# An antibody Fv against a Pedobacter response regulator

An aspartate on a helix, paired in the starting model with an arginine from each antibody chain, was the most distinctive residue of this site on a Pedobacter response regulator. All structures and binding outcomes were computed from modeled interfaces rather than measured.

Target sequence: MKKNIYVVEDNDDIRELVHYLLESEGYEVEAFANVSDFEQKFELIKPDALVLDIMLPDGNGMDLCNKIKANASTENMPILLMSANTNALYINKKSTANDFISKPFDIDEFVQKVAKILA

Starting design: VH: EVQLQQSGAELVKPGASVKLSCTASGFRVELLHFHWVKQRPEKGLEWIGRIALLIGRTKYDPKFQDKATITADTSSNTAYLQLSSLTSEDTAVYYCAGSLFGTIEYWGQGTTLTVSS VL: DIQMTQSPASLSASVGETVTITCRASGNVGFSVAWYQQKQGKSPQLLVYNADFLADGVPSRFSGSGSGTQYSLKINSLQPEDFGSYYCQHSLYSVRTFGGGTKLEIK

Predicted structure:
């Protein structure tokens, strides 16, 4: 059965690219432009992994990641954070995410990081 | 290095159509979004629209939706801008530009279009 | 669709001065703002992306800042090669807009 990935990314062009790249790797993908739409679906159906942008129009993806990881029922959810700002030390210190990638990213690195957190 | 090479200058009559081209070369150009940008003499930059080369999807500024048609040929990494029903208001330099992650980073040299009786 | 309001439309300054150009978006564009320089008769060139990152080869006297709806480009200690036109653009949504431009001229 295909692995299912939710993507939360507000930038239309990046969201479209990420959706396409992950589908090309054989994943089933659902992409959201905001936290609200993501949470509505997430309450009903959990994916195998999340790819979250930190800066979202109605929330902060790092805070969302930390909230998901703090809940016992979802604490093992694999999460990759994406950021337009590249302060990796800050993100590593403040985040419970499995991994992080800066935008713009190397596409092979992105695909490899997603595969790694699902392993 | 990504480079965008545009077709040459055009002189056309009102009412005609024209098709401009832009060919990308360099690293991973199949992932580019191609953008077209208009600049009339002594005026600013106007975004016309773009095509996602890999996906084939287009988006337009509504003001150009009935004027411009953007297409692409993925086998040659080439985007096209077709302008219809030309008037003197279409006289401008047309830039091809490229983005990978939302931000336009690469620019062609521009194509001058002159619409004259 | 988002409109980008850029000011001033023109600016005269001397070599060595510091100038600031601003851009206001009609809605929140996050950090998805770029700044372009266009010299007379040339194509635009990327200066700043994602609000405050310098493109490769851009001198450190240029800096970008901002978030949400308000963005600025600052040029410290102007050099003769800095005169020309400057444009902001958002890249968050699929329909893009440029600011109206700022023509920076030598005083």
């Amino acid at each position: 059965m295909k692995k299912n990935i939710y993507v939360v990314e507000d930038n239309d062009d990046i969201r479209e690219l990420v959706h396409y790249l992950l589908e090309s790797e054989g994943y089933e993908v659902e992409a959201f432009a905001n936290v609200s739409d993501f949470e509505q679906k997430f309450e009903l159906i959990k994916p195998d992994a999340l790819v979250l942008d930190i800066m979202l129009p109605d929330g902060n993806g790092m805070d969302l990641c930390n909230k998901i990881k703090a809940n016992a029922s979802t604490e093992n959810m694999p999460i990759l954070l994406m950021s337009a700002n590249t302060n990796a030390l800050y993100i590593n210190k403040k985040s419970t995410a499995n991994d992080f990638i800066s935008k713009p990213f190397d596409i092979d690195e992105f695909v490899q990081k997603v595969a790694k957190i699902l392993a | 290095e990504v480079q965008l090479q545009q077709s040459g200058a055009e002189l056309v009559k009102p009412g005609a159509s024209v098709k401009l081209s832009c060919t990308a070369s360099g690293f991973r150009v199949e992932l580019l979004h191609f953008h077209w940008v208009k600049q009339r003499p002594e005026k600013g930059l106007e975004w016309i629209g773009r095509i996602a080369l890999l996906i084939g999807r287009t988006k337009y500024d509504p003001k150009f939706q009935d004027k411009a048609t953007i297409t692409a040929d993925t086998s040659s990494n080439t985007a096209y801008l077709q302008l219809s029903s030309l008037t003197s208001e279409d006289t401008a330099v047309y830039y091809c530009a490229g983005s990978l992650f939302g931000t336009i980073e690469y620019w062609g040299q521009g194509t001058t279009l002159t619409v004259s009786s | 669709d988002i409109q980008m309001t850029q000011s001033p439309a023109s600016l005269s300054a001397s070599v060595g001065e510091t100038v600031t150009i601003t851009c206001r978006a009609s809605g929140n564009v996050g950090f998805s703002v770029a700044w372009y320089q266009q010299k007379q008769g040339k194509s635009p060139q990327l200066l700043v992306y994602n609000a405050d990152f310098l493109a490769d080869g851009v001198p450190s006297r240029f800096s970008g800042s901002g978030s949400g709806t308000q963005y600025s480009l600052k040029i410290n200690s102007l050099q003769p090669e800095d005169f020309g036109s400057y444009y902001c653009q958002h890249s968050l949504y699929s329909v893009r807009t440029f600011g109206g431009g700022t023509k920076l001229e030598i005083k």

Numbering is sequential along each chain. Antibody residues are marked heavy or light; all others, including that aspartate, D13, belong to the target.

## The acidic patch and its margins

Step 1 swapped heavy R to L at position 28 and light L to I at position 92. The arginine had formed a salt bridge with D108; the leucine had rested against D10 and N11 and hydrogen-bonded to D12, backbone to backbone. The variant was predicted to underperform the running best, the starting design, by a wide margin. No reliable pose emerged, and the swaps' effects could not be separated.

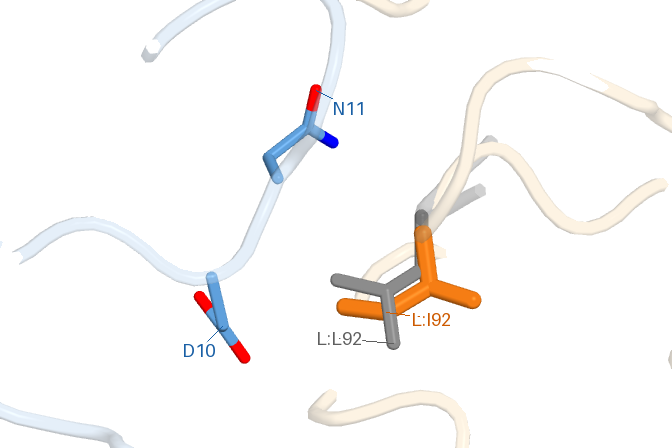
Light L to I at position 92, laid onto the earlier pose near D10 and N11, with the old side chain gray, the new orange and target residues blue. In every panel, a dashed line is a polar contact in that particular model; the text goes by what most predictions agree on, which may be fewer bonds.

Step 2 swapped light S to E at position 94 and light R to K at position 96, which had a backbone hydrogen bond to D12 and a salt bridge to D13, respectively. The variant was a roughly equivalent predicted binder, and the running best stayed. Both interactions survived. Lysine apparently supplied the necessary charge, and the glutamate was tolerated despite lying near acidic D12 and E16.

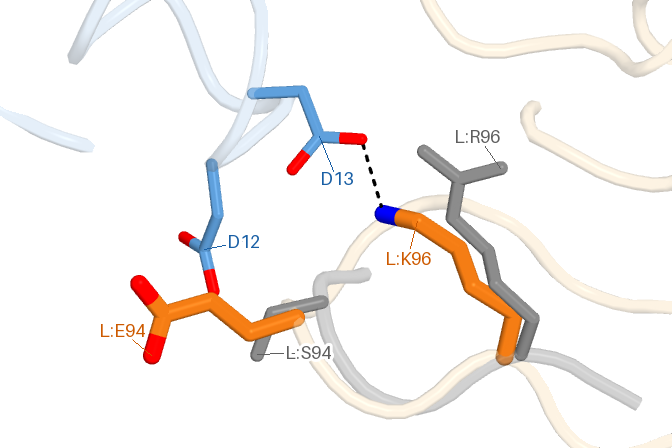
Light S to E at position 94 and R to K at position 96, with D12 and D13.

Step 3 swapped heavy G to D at position 102, which had grazed D13, and light R to T at position 96, its salt-bridge partner. Modeling suggested that binding loosened greatly. The pose was uncertain, but removing a positive charge and adding a negative one beside D13 was plausibly unfavorable.

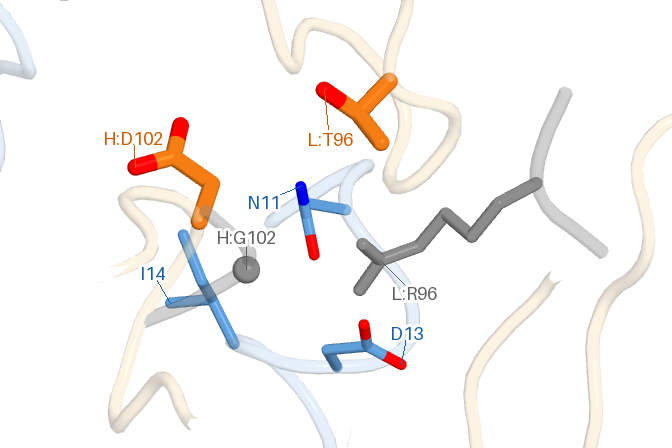
Heavy G to D at position 102 and light R to T at position 96, with N11, D13 and I14.

## The hydrophobic face

Step 4 examined heavy L to R at position 54 and heavy L to E at position 100. These leucines had lain against Y20 and brushed L17, respectively. Predicted binding was sharply diminished, with no dependable pose. Charged side chains probably suited this nonpolar surface poorly.

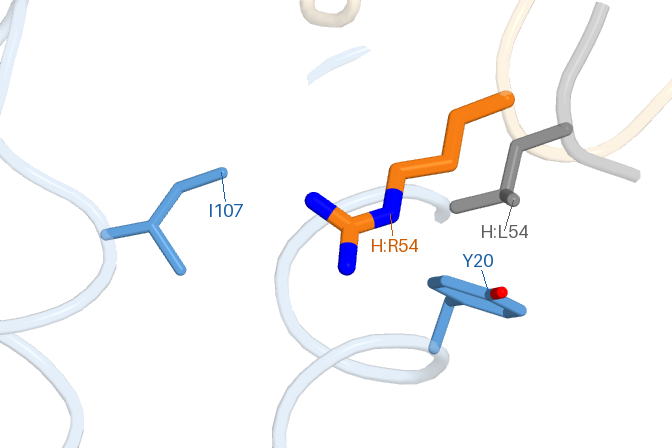
Heavy L to R at position 54, with Y20 and I107.

Step 5 swapped heavy L to Y at position 54, against Y20, and heavy F to S at position 101, whose ring had nestled among I14, L17, P104 and F105. The variant was predicted to underperform the running best. Its placement was unresolved; serine likely could not fill the ring's space, though the tyrosine may also have contributed.

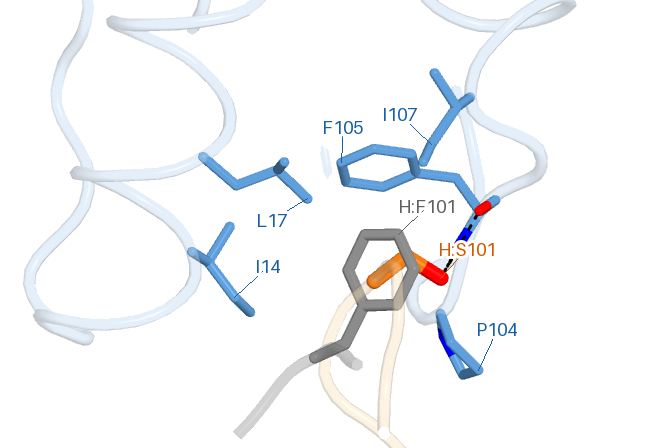
Heavy F to S at position 101, with I14, L17, P104, F105 and I107.

## Around N11, D12 and D13

Step 6 swapped heavy H to F at position 33, which had leaned on D13, and light S to Y at position 91, which had a backbone hydrogen bond to N11. The variant was a stronger predicted binder and became the running best. Both contacts persisted, while light F53 lost contact with N85. Larger rings may have filled the interface better, but the contacts did not explain the gain.

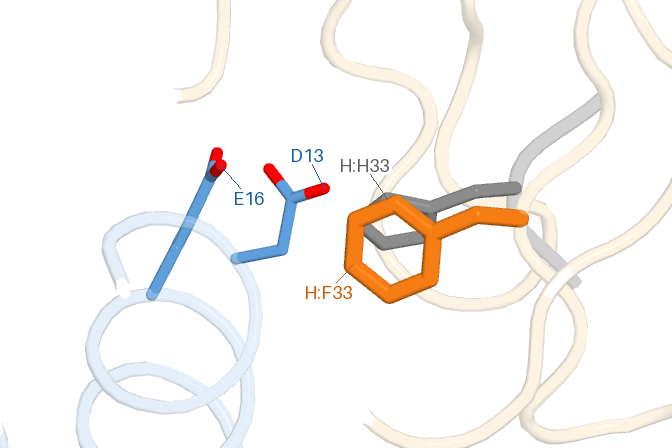
Heavy H to F at position 33, with D13 and E16.

Step 7 swapped light L to A at position 92 and light S to A at position 94. Both had backbone hydrogen bonds to D12, and the leucine also touched D10. The modeled complex suggested much looser binding. Light A92 only skimmed the target, and light A94 touched D12 without bonding. Heavy R50 gained a salt bridge to D12, which apparently could not offset the lost hydrogen bonds.

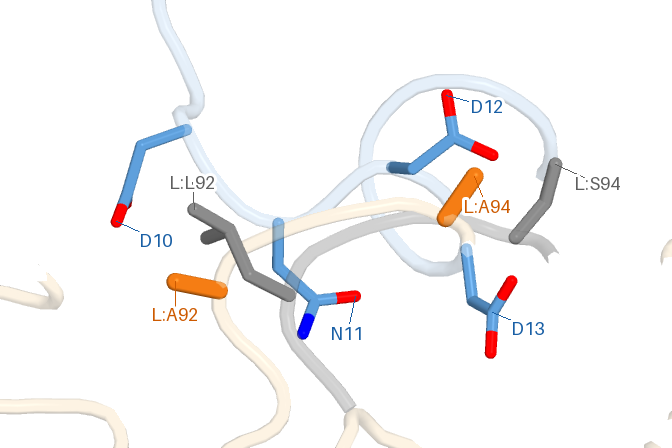
Light L to A at position 92 and S to A at position 94, with D10 through D13.

Step 8 examined heavy R to G at position 28, then lying against D106, and light L to A at position 92, beside D10 and D12. Predicted binding was diminished. The glycine made no lasting contact, and the alanine again lost the backbone bond, suggesting that leucine's bulk helped seat this loop.

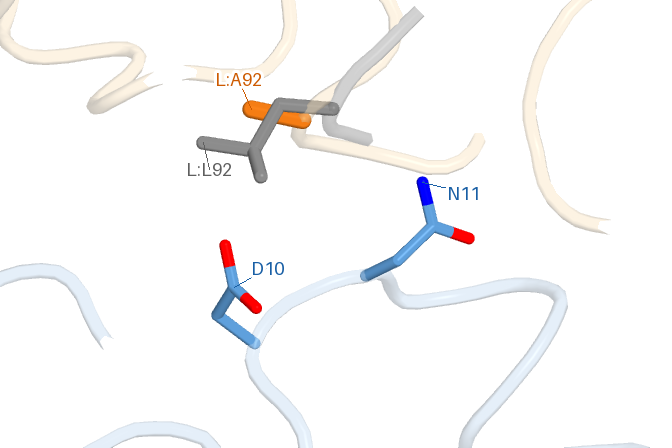
Light L to A at position 92, with D10 and N11.

Step 9 swapped light Y to D at position 91 and light R to L at position 96, the partners of N11 and D13. The variant was predicted to fall far short of the running best and had no trustworthy pose. As in step 3, the likely cause was a more negative surface facing an acidic patch.

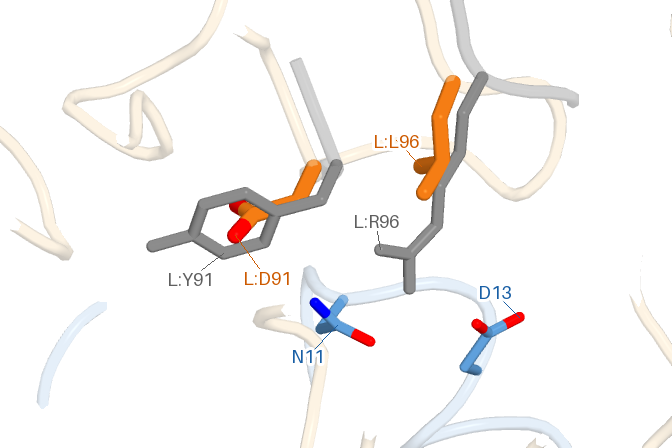
Light Y to D at position 91 and R to L at position 96, with N11 and D13.

## The heavy-chain rings and the light-chain loop

Step 10 swapped heavy F to Q at position 33, against D13, and heavy F to M at position 101, against I14, L17, K103, P104 and F105. The variant was a much weaker predicted binder. The pose shifted; glutamine still touched D13, but methionine retained only K103 and P104. A flexible chain seemed a poor substitute for the broad ring at heavy 101, although both swaps could have mattered.

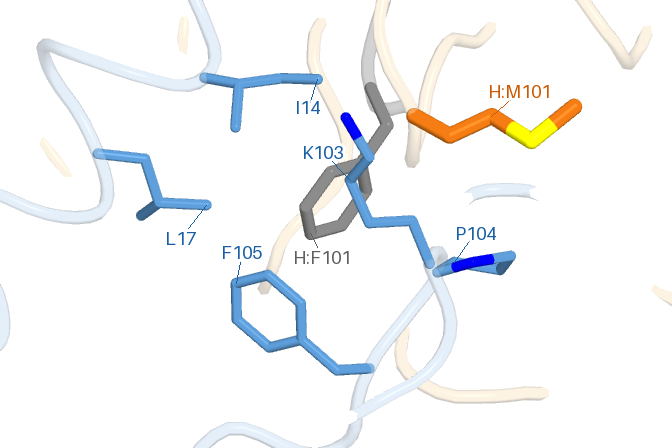
Heavy F to M at position 101, with I14, L17, K103, P104 and F105.

Step 11 swapped light L to G at position 92 and light S to A at position 94, both backbone-bonded to D12. Modeling suggested that binding loosened greatly. The glycine had no stable contact and the alanine scarcely reached D12, again implying that side chains helped position this backbone.

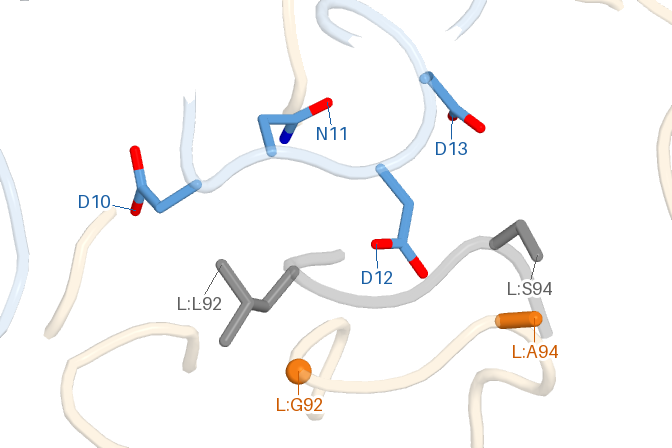
Light L to G at position 92 and S to A at position 94, with D10 through D13.

Step 12 examined heavy L to I at position 31, which had touched L17 and I107, and heavy F to Y at position 33, against D13. Predicted binding was essentially unaffected, and the running best stayed. The tyrosine added hydrogen bonds to E16 and the D13 backbone, the isoleucine lost L17, and light F53 regained N85. Gains and losses may have canceled.

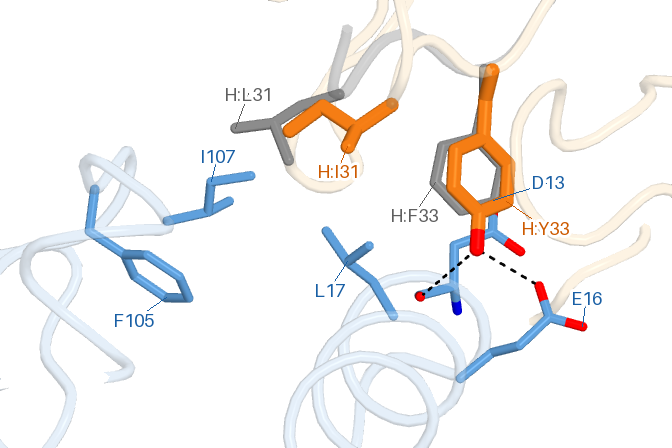
Heavy F to Y at position 33 and L to I at position 31, with D13, E16, L17, F105 and I107.

Step 13 swapped heavy E to Y at position 30, which had grazed I107, and heavy F to N at position 33, against D13. The variant was predicted to underperform the running best. Light F53 regained N85, but the tyrosine found no steady partner and the asparagine hardly reached D13, consistent with a preference for a ring at heavy 33.

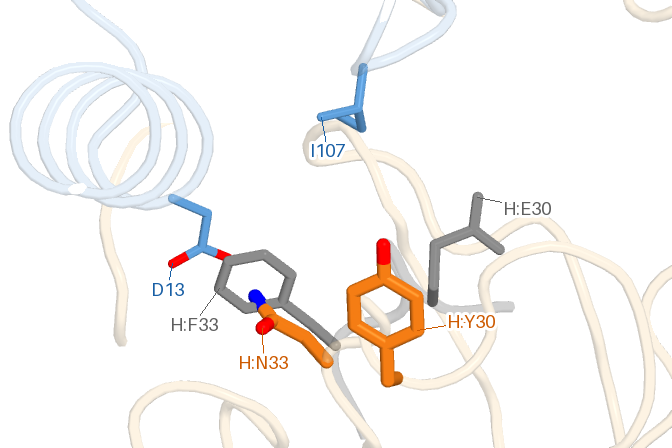
Heavy F to N at position 33 and E to Y at position 30, with D13 and I107.

Step 14 swapped light L to G at position 92 and light S to D at position 94, the backbone partners of D12. The variant was a far weaker predicted binder, with no settled pose. Since glutamate had been tolerated at light 94, losing the leucine seemed a likelier cause than charge alone.

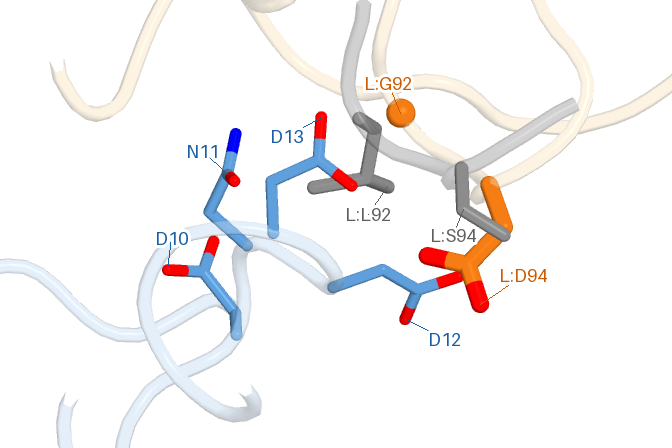
Light L to G at position 92 and S to D at position 94, laid onto the earlier pose near D10 through D13.

## E16 and the rim

Step 15 swapped heavy R to T at position 57, which had a salt bridge to E16, and heavy E to R at position 105, which had no stable contact. The modeled complex suggested tighter binding, and this became the running best. The threonine hydrogen-bonded to E16, the new arginine brushed P104, and light F53 regained N85. A short polar group apparently sufficed at E16, and removing a glutamate may have eased repulsion from the acidic target.

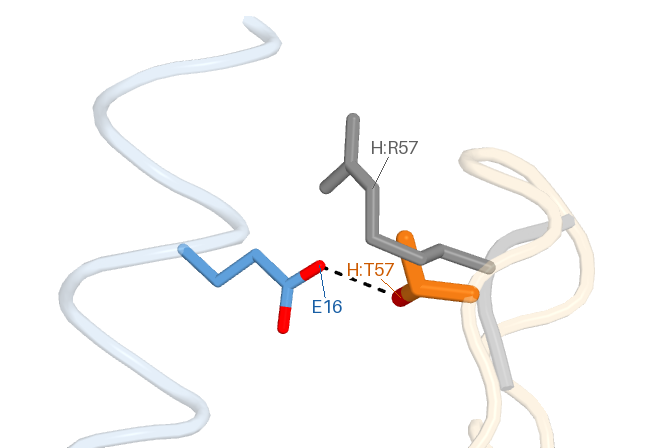
Heavy R to T at position 57, with E16.

Step 16 examined heavy R to L at position 28, by then salt-bridged to D106 and D108, and light S to N at position 32, which had just reached N11. Predicted binding was enhanced, and both swaps were carried forward. The leucine made no lasting contact, while the asparagine hydrogen-bonded to D10 and N11, the likelier source of the gain. The dispensability of heavy R28 here also suggested that light I92 had caused the loss in step 1.

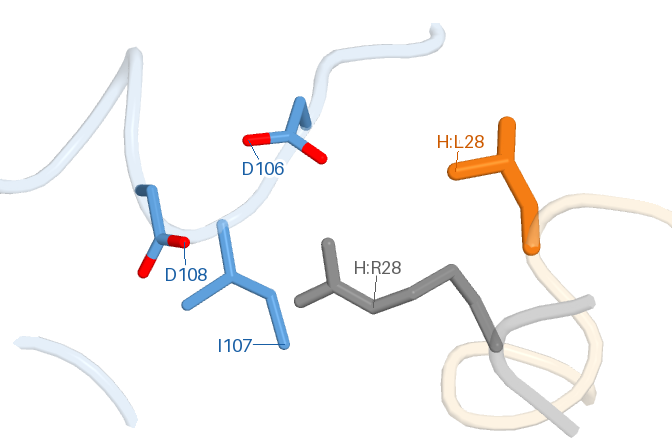
Heavy R to L at position 28, with D106, I107 and D108.

Step 17 swapped heavy L to M at position 54, against Y20, and heavy T to M at position 57, hydrogen-bonded to E16. The variant was predicted to underperform the running best. Heavy M54 still met Y20, but heavy M57 only grazed E16, so the missing polar partner was the probable cause.

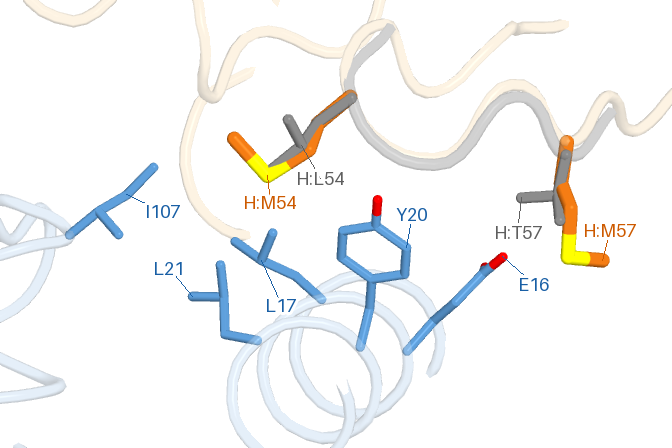
Heavy L to M at position 54 and T to M at position 57, with E16, L17, Y20, L21 and I107.

## The whole interface

The best design overall came from step 16 and combined the swaps of steps 6, 15 and 16. It had a confidently modeled interface and was predicted to bind far better than the start.

Final design: VH: EVQLQQSGAELVKPGASVKLSCTASGFLVELLFFHWVKQRPEKGLEWIGRIALLIGTTKYDPKFQDKATITADTSSNTAYLQLSSLTSEDTAVYYCAGSLFGTIRYWGQGTTLTVSS VL: DIQMTQSPASLSASVGETVTITCRASGNVGFNVAWYQQKQGKSPQLLVYNADFLADGVPSRFSGSGSGTQYSLKINSLQPEDFGSYYCQHYLYSVRTFGGGTKLEIK

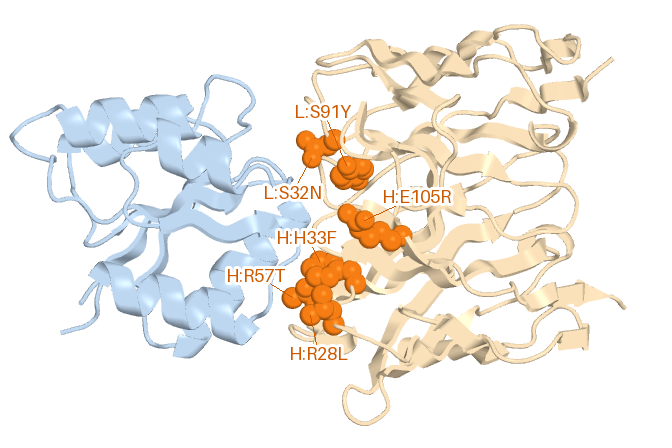
The final complex, with the target pale blue, the binder pale orange and side chains changed from the start as orange spheres.

At the acidic patch, the predictions favored a positive side chain at light 96 facing D13, alongside the untested heavy R50, which bridged D13 and E16. They favored leucine at light 92, supporting a backbone bond to D12, and hydrogen-bonding side chains at light 32 and heavy 57. Aromatic rings suited heavy 33 and light 91. On the hydrophobic face, they favored phenylalanine at heavy 101 and aliphatic side chains at heavy 31 and 54.

Because swaps came in pairs, these preferences remained inferences. The predictions argued against shrinking light 92, removing the rings at heavy 33 or 101, neutralizing light 96, and placing charges against the hydrophobic face.